# Tuning a minibinder against a pyrroline-5-carboxylate reductase domain protein

The target is a bacterial pyrroline-5-carboxylate reductase catalytic N-terminal domain-containing protein.

Target sequence: METIAREPTIKIAIIGAGNVGRALGGAWSGGHAVTYGVRNPDNPKYGDLGAPASTSAAAVGGSDIVVLCTPWDTTRDALHECGDLSGTVLMDCTNPLTPDLTALTVGHTTSAAEQIAQWAPGAPVCKAMNQIGSPMMNHPRLPGTPVMFLCGDDGAKEVATPLVAELGFETVDAGDLTVARLLEPYGLLWIHLALRRGLGTDFAFALLRGTAGE

Starting binder sequence: MTEEELAERKAIVAPIFEEFFEIMGFDPNDPESFRAGAEEFMGILGNQATEIMEDIVREAGLQ

The two are predicted to dock like this:
Amino acid sequence: METIAREPTIKIAIIGAGNVGRALGGAWSGGHAVTYGVRNPDNPKYGDLGAPASTSAAAVGGSDIVVLCTPWDTTRDALHECGDLSGTVLMDCTNPLTPDLTALTVGHTTSAAEQIAQWAPGAPVCKAMNQIGSPMMNHPRLPGTPVMFLCGDDGAKEVATPLVAELGFETVDAGDLTVARLLEPYGLLWIHLALRRGLGTDFAFALLRGTAGE
Amino acid sequence: MTEEELAERKAIVAPIFEEFFEIMGFDPNDPESFRAGAEEFMGILGNQATEIMEDIVREAGLQ
């Protein structure tokens, strides 16, 4: 085995430092250059992030991927604060929940991911990480390997897939960005089970495949 | 978010949070159980409920 160290570090901007942003930023900061984009980066509450905080525009500058971890009702404004995102890969981790947390505000012929792509023209977009609670986003301690579906533009999925795999998920390419119309209700199903059916956060979905040709 | 907007959002979420406590068996009168339940709730809803729940936990003196 070669002993040559590689530095496959990419630059990741995490937009939003709530539970999802902290879970993903914490998980990736060991191997990548993470910067949090927040409105008030000098606020002392960001002192414990374990990575730098800056304005969203500064965090986006020079980044290989922008990971969107904002509440749905502030996501459009957060994208505006990022500045010009054309050519910048964007991972959408949002869930477009109603205020009472029981339904989605968009669907059927559109999705949150598709609206994000309209609000960030020229940015390749994928959707991932909307399908599990934040405590389970870094190497979930479960029997077996949970699945994480990705959908979106091929260029965005190419960047995002290895990052999601690093978290301990089986990654499955679910198709183009219109598949967000399926992944968003799928994410709501996880939330419903966690919130209203007694499962809490200590579970994930897996994709069980047959053993064709046994 | 204004204080009035936050109060309105908390009023919408409060019955959902209370139902969650009943379903999961968290005790809102036990400070350790309250903190565990609030953390679990935030872990489910991540980006969506974080500001509301941080305020609720802060008012309870658990943060």
């Amino acid at each position: 085995m070669e002993t040559i160290a590689r530095e496959p570090t990419i630059k990741i901007a995490i937009i939003g430092a709530g539970n999802v942003g902290r879970a993903l930023g914490g998980a990736w900061s060991g191997g990548h250059a993470v910067t949090y984009g927040v409105r008030n980066p000098d606020n002392p509450k960001y002192g414990d992030l374990g990575a730098p905080a800056s304005t969203s525009a500064a965090a986006v500058g020079g980044s290989d991927i922008v990971v969107l971890c904002t509440p749905w009702d502030t996501t459009r404004d957060a994208l505006h604060e990022c500045g010009d995102l054309s050519g910048t890969v964007l991972m959408d981790c949002t869930n477009p929940l109603t205020p009472d947390l029981t339904a989605l505000t968009v669907g059927h012929t559109t999705s949150a991911a598709e609206q994000i792509a309209q609000w960030a023209p020229g940015a390749p977009v994928c959707k991932a990480m909307n399908q599990i609670g934040s405590p389970m986003m870094n190497h979930p301690r479960l029997p077996g390997t949970p699945v994480m579906f990705l959908c979106g533009d091929d260029g965005a999925k190419e960047v995002a897939t290895p990052l999601v795999a690093e978290l301990g998920f089986e990654t499955v390419d679910a198709g183009d960005l219109t598949v967000a119309r399926l992944l968003e209700p799928y994410g709501l199903l996880w939330i419903h089970l966690a919130l209203r059916r007694g499962l809490g956060t200590d579970f994930a979905f897996a994709l069980l495949r047959g053993t064709a040709g046994e | 978010m204004t204080e009035e907007e936050l109060a309105e959002r908390k009023a919408i979420v409060a019955p959902i949070f209370e139902e969650f406590f009943e379903i999961m068996g968290f005790d809102p009168n036990d400070p350790e159980s309250f903190r565990a339940g609030a953390e679990e709730f935030m872990g489910i809803l991540g980006n969506q409920a974080t500001e509301i729940m941080e305020d609720i936990v802060r008012e309870a003196g658990l943060q």

All structures and binding effects described here are computed, and none is measured.

## 1. E40L+L45R

If E40L+L45R is tested, it should come out far behind the starting design, which remains the reference. In the binder's second helix, Leu40 cannot make the hydrogen bonds that Glu40 forms with target Thr201. Arg45 leaves Leu45's partner, target Leu101, and reaches toward Val20, Asn130 and Ile191. It finds backbone hydrogen bonds there, but these may not repay the cost of burying a charge. Either change could be responsible.

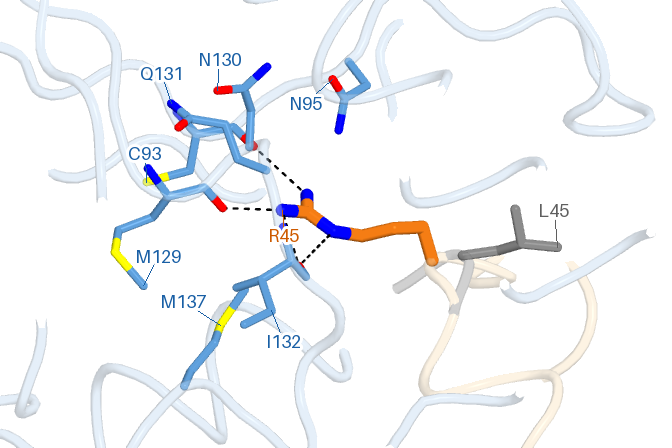
L45R near target Cys93, Met129, Asn130 and Ile132, with the old side chain gray, the new one orange and target residues blue. In every panel, a dashed line is a polar contact in that particular model; the text counts only contacts that most of the models share.

## 2. F41V+G43Y

For F41V+G43Y, the model expects binding to fall sharply. Both changes lie in the binder's second helix. Phe41 rests against target Leu195, a hydrophobic contact that the shorter valine loses. Gly43 makes a backbone-to-backbone hydrogen bond with target Ser134, whereas Tyr43 lies against Asn19 and Pro135 without that bond. A bulky ring plausibly prevents the close approach that glycine allows.

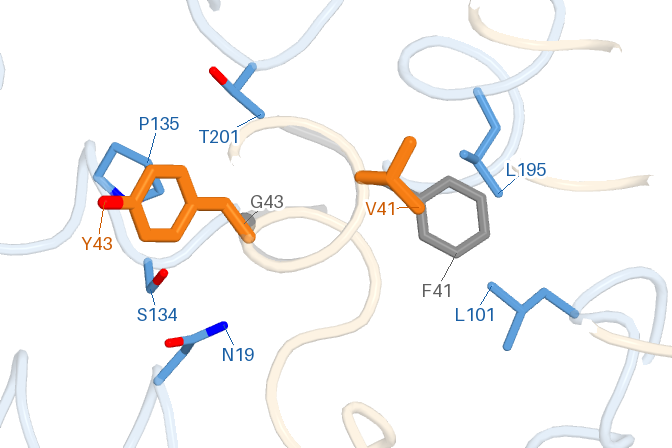
F41V+G43Y with target Asn19, Ser134, Pro135 and Leu195.

## 3. E51D+I52E

The model's output for E51D+I52E is improved binding to the target, and this variant becomes the reference. Neither original residue, in the binder's third helix, has a lasting target contact. Asp51 now lies against target Lys45 and forms a salt bridge with it, while Glu52 stays off the interface. Nearby, binder Ala49 gains contact with target Asn19. The charge pair is a plausible benefit, but its effect cannot be separated from that of I52E.

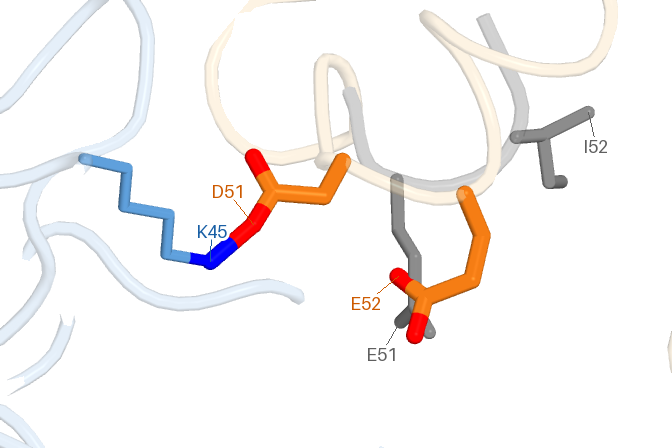
E51D+I52E with target Lys45.

## 4. N29D+G46L

For N29D+G46L, predicted binding is much lower than for the new reference. Binder position 29, in a loop, has no stable target partner before or after. Gly46, in the loop after the second helix, only grazes target Asn19 and Val20, while Leu46 pushes in against Ile132, Trp190 and Ile191. Added hydrophobic contact need not help: this loop may depend on glycine's small size or unusual backbone angles.

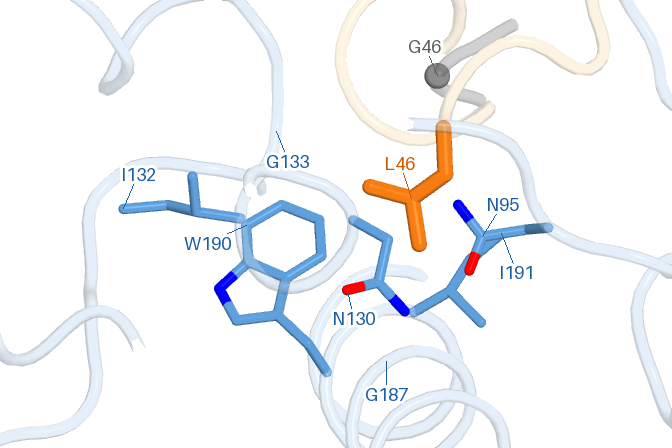
G46L with target Ile132, Trp190 and Ile191.

## 5. I12V+F20R

Variant I12V+F20R has greatly diminished predicted binding. In the binder's first helix, Val12 keeps Ile12's contacts with target Pro99 and Asp100. Arg20 still touches target Leu195 and adds hydrogen bonds to the backbone of Ala194 and Leu195, but it puts a charge where phenylalanine covers a nonpolar surface. Binder Glu40 also loses part of its hold on target Thr201. The arginine therefore seems the likelier cause.

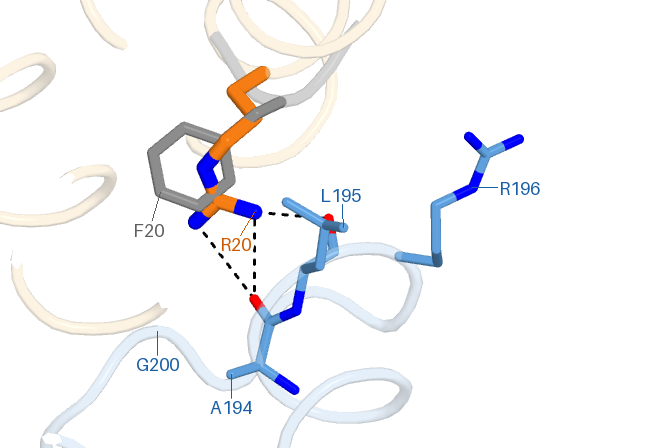
F20R with target Ala194, Leu195 and Arg196.

## 6. E40Q+M42E

If E40Q+M42E is tested, it should trail the reference. Binder Gln40 keeps the hydrogen bond to the backbone of target Thr201 but loses Glu40's bond to its side chain. Binder position 42 bonds to target Asn19 through its own backbone, so that link survives. Glutamate may be the better hydrogen-bond acceptor at position 40, although the new charge at 42 could also matter.

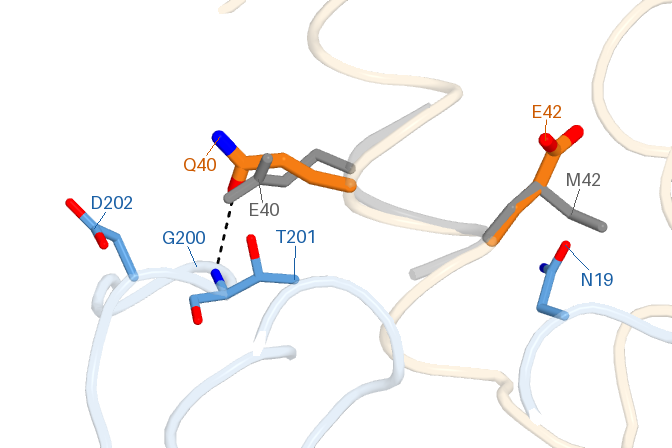
E40Q+M42E with target Asn19 and Thr201.

## 7. I16V+E40P

For I16V+E40P, the model expects binding to fall. Val16, in the binder's first helix, touches target Asp100 and Leu195 just as Ile16 does. Pro40 has no polar side chain and only brushes target Thr201, so Glu40's hydrogen bonds disappear. That loss is the most visible explanation, and proline may also disturb the helix.

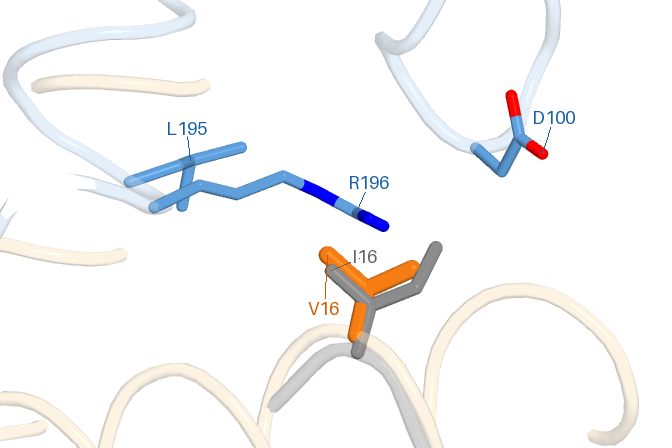
I16V with target Asp100, Leu195 and Arg196.

## 8. N47L+A49Q

The model's output for N47L+A49Q is severely impaired binding. Binder loop residue Asn47 sits against target Val20, Cys69 and Thr70 and hydrogen-bonds to the backbone of Cys93. Leu47 occupies much the same site without the bond, and its branched, nonpolar end may fit poorly beside the target backbone. Gln49 trades Ala49's packing against target Asn19 for a hydrogen bond, so both changes remain suspects.

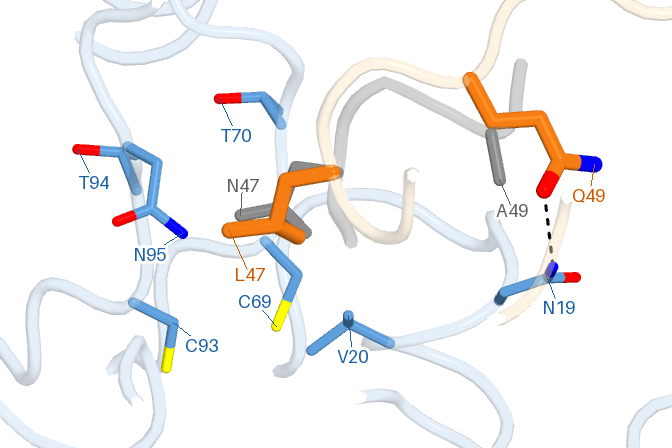
N47L+A49Q with target Asn19, Val20, Cys69 and Cys93.

## 9. E40F+D51N

For E40F+D51N, computed binding is much lower. Binder Phe40 hardly reaches target Thr201 and forms none of glutamate's hydrogen bonds. Binder Asn51 stays beside target Lys45 but, being neutral, gives up the salt bridge. Removing polar links at separate sites probably explains the large drop.

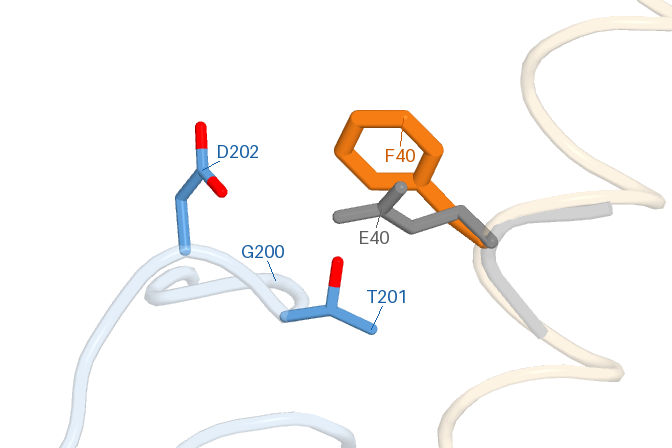
E40F with target Gly200, Thr201 and Asp202.

## 10. E40Q+N47Y

Variant E40Q+N47Y shows strongly diminished binding in the model. Gln40 again loses the bond to the side chain of target Thr201. Tyr47 leaves target Cys69 and Thr70 and extends toward Asn130, Ile132 and Ile191, bonding to the backbone of Met129 and Ile132. Meanwhile, binder Ile44 loses target Trp190 and Ile191, suggesting that the ring gains its contacts at the expense of existing hydrophobic packing.

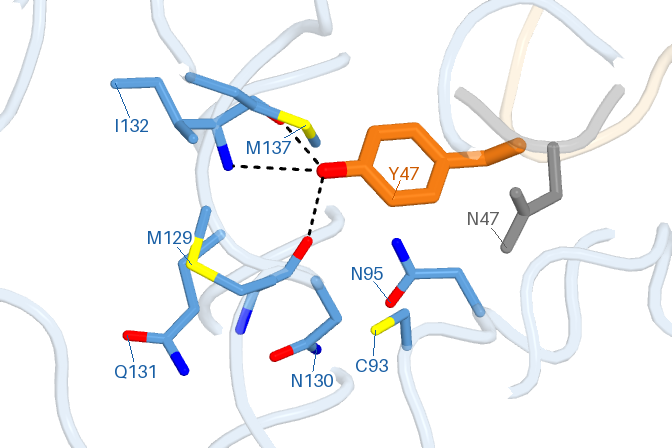
N47Y with target Cys93, Met129, Asn130 and Ile132.

## 11. I23M+D51S

If I23M+D51S is tested, it should come out behind the reference. In the binder's first helix, Met23 keeps Ile23's contact with target Arg196 and spreads onto Arg197 and Gly198. Ser51, short and uncharged, loses target Lys45 altogether. The broader methionine contact apparently does not make up for the missing salt bridge.

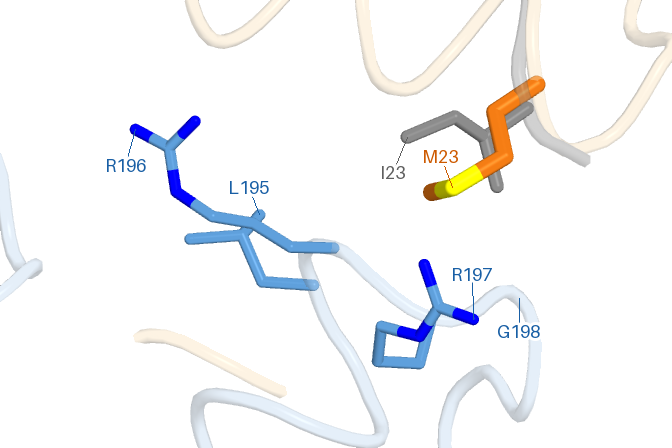
I23M with target Arg196, Arg197 and Gly198.

## 12. E19I+G46F

For E19I+G46F, the model expects binding to fall steeply. It cannot place this variant reliably, so the new contacts are unknown. Chemistry offers some clues: isoleucine cannot keep the salt bridge from Glu19, in the binder's first helix, to target Arg196, and phenylalanine adds bulk at binder position 46, where leucine also accompanies a large loss.

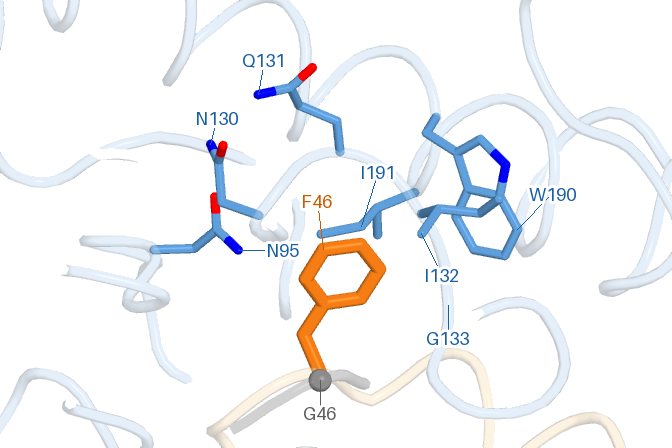
G46F with target Ile132, Trp190 and Ile191.

## 13. L45A+D51E

The model's output for L45A+D51E is essentially unaltered binding, and the reference stays. Binder Ala45 retains little of leucine's contact with target Leu101, while Glu51 keeps the salt bridge to target Lys45. Binder Gln48 gains contact with target Pro71 and a bond to the backbone of Trp72, which may offset a loss. Since glutamate also reaches the lysine here, the gain in variant 3 may involve more than the switch to aspartate.

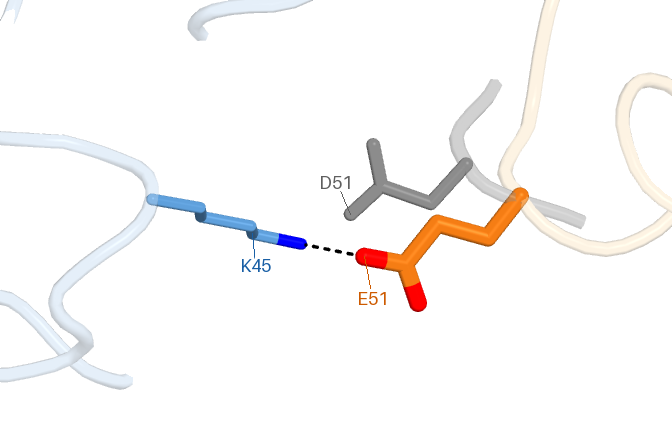
D51E with target Lys45.

## 14. I44F+L45I

For I44F+L45I, predicted binding is far lower. Ile44, in the binder's second helix, nestles among target Trp190, Ile191, Ala194 and Leu195. Phe44 loses Ile191 and reaches target Leu101 and Thr201, while Ile45 keeps Leu45's contact with Leu101. The binder's first helix also changes partners, with Ile23 losing target Arg196 and Met24 losing target Gly198. The ring may be too large for this site, shifting how the binder sits.

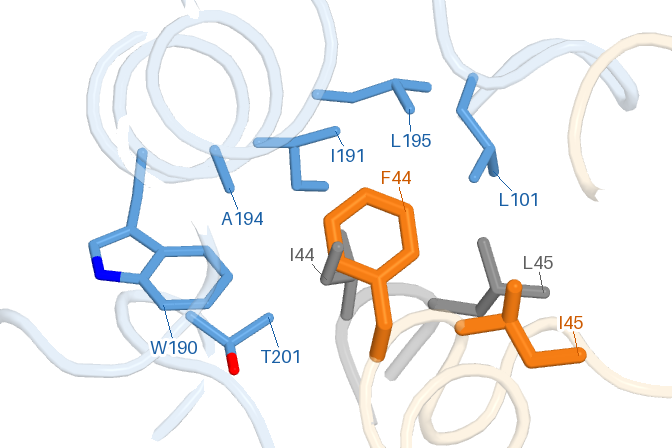
I44F+L45I with target Leu101, Trp190, Ile191 and Leu195.

## 15. A38V+N47A

Variant A38V+N47A has enhanced predicted binding and becomes the reference, carrying E51D+I52E with it. Position 38, in the binder's second helix, has no lasting target contact in either form. Ala47 keeps target Cys69 and Thr70 but gives up Val20 and the bond to Cys93. Binder Gln48 gains target Pro71 and a bond to the backbone of Trp72, and binder Phe41 gains target Leu101. A smaller residue 47 may let the loop settle better, though an indirect effect of Val38 is possible.

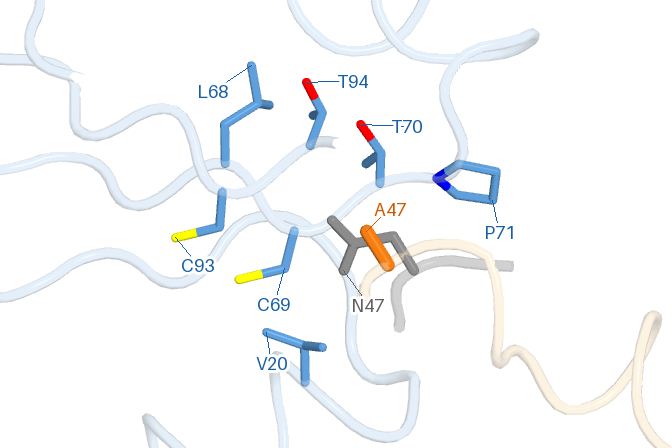
N47A with target Val20, Cys69, Thr70 and Cys93.

## 16. Q48I+A49Q

If Q48I+A49Q is tested, it should land far behind the new reference. Binder Gln48 lies against target Pro71 and Leu97 and hydrogen-bonds to the backbone of Trp72 and Asn95. Nonpolar Ile48 exchanges all of this for contact with target Leu101. Gln49 still bonds to target Asn19, but Ala49's backbone-to-backbone link is gone. Both changes plausibly loosen the loop's attachment.

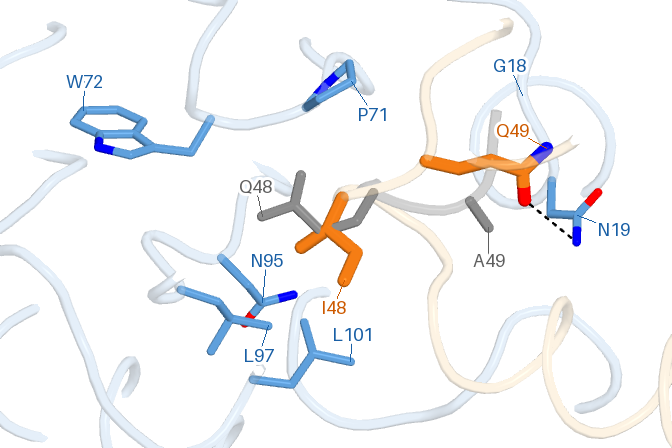
Q48I+A49Q with target Asn19, Pro71, Trp72 and Asn95.

## 17. E40P+M42L

For E40P+M42L, the model expects a large fall in binding. Binder Leu42 preserves the backbone bond to target Asn19, while Pro40 again forfeits the hydrogen bonds to target Thr201. Farther off, binder Phe41 loses target Leu101, and binder Gln48 loses its bond to target Trp72. Proline is the likelier cause, although no variant changes position 40 alone.

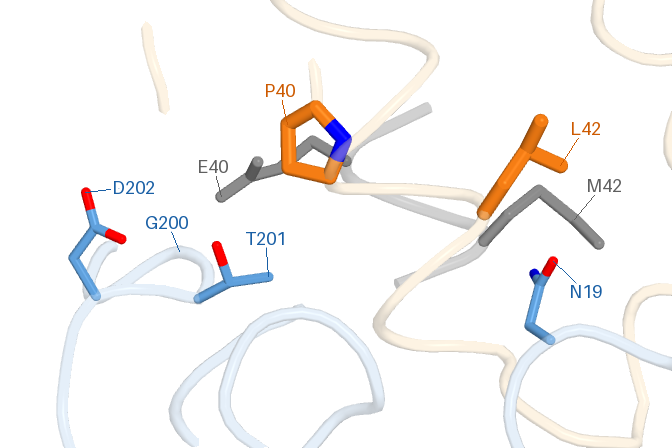
E40P+M42L with target Asn19 and Thr201.

## What the predictions favor

The best design is variant 15, which carries A38V+N47A+E51D+I52E. It is predicted to bind far better than the starting design, with a confidently modelled interface.

Final binder sequence: MTEEELAERKAIVAPIFEEFFEIMGFDPNDPESFRAGVEEFMGILGAQATDEMEDIVREAGLQ

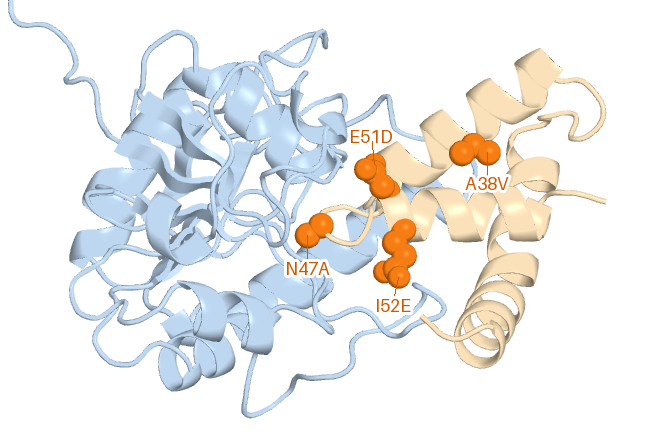
The final complex, with the target pale blue, the binder pale orange and side chains that differ from the start as orange spheres.

The predictions favor a hydrophobic center, with binder Ile16, Phe20, Phe41 and Ile44 gathered around target Leu195. Around it they favor acidic side chains: binder Glu40 bonded to target Thr201, Asp or Glu at binder position 51 paired with target Lys45 and, less certainly, binder Glu19 paired with target Arg196. In the binder's loop, they favor small residues at 46, 47 and 49, with Gln48 bonding to the target backbone. Binder position 45 appears to tolerate alanine.

Because the changes come in pairs, lessons about single positions are inferences. With that caution, the predictions favor binders that avoid bulk at Gly43, Gly46 and position 47, an aromatic ring at 44, arginine at 20 or 45, and loss of the negative charge at 40 or 51. Against this target, a close fit that preserves the polar links tends to fare better than a larger side chain that adds contacts.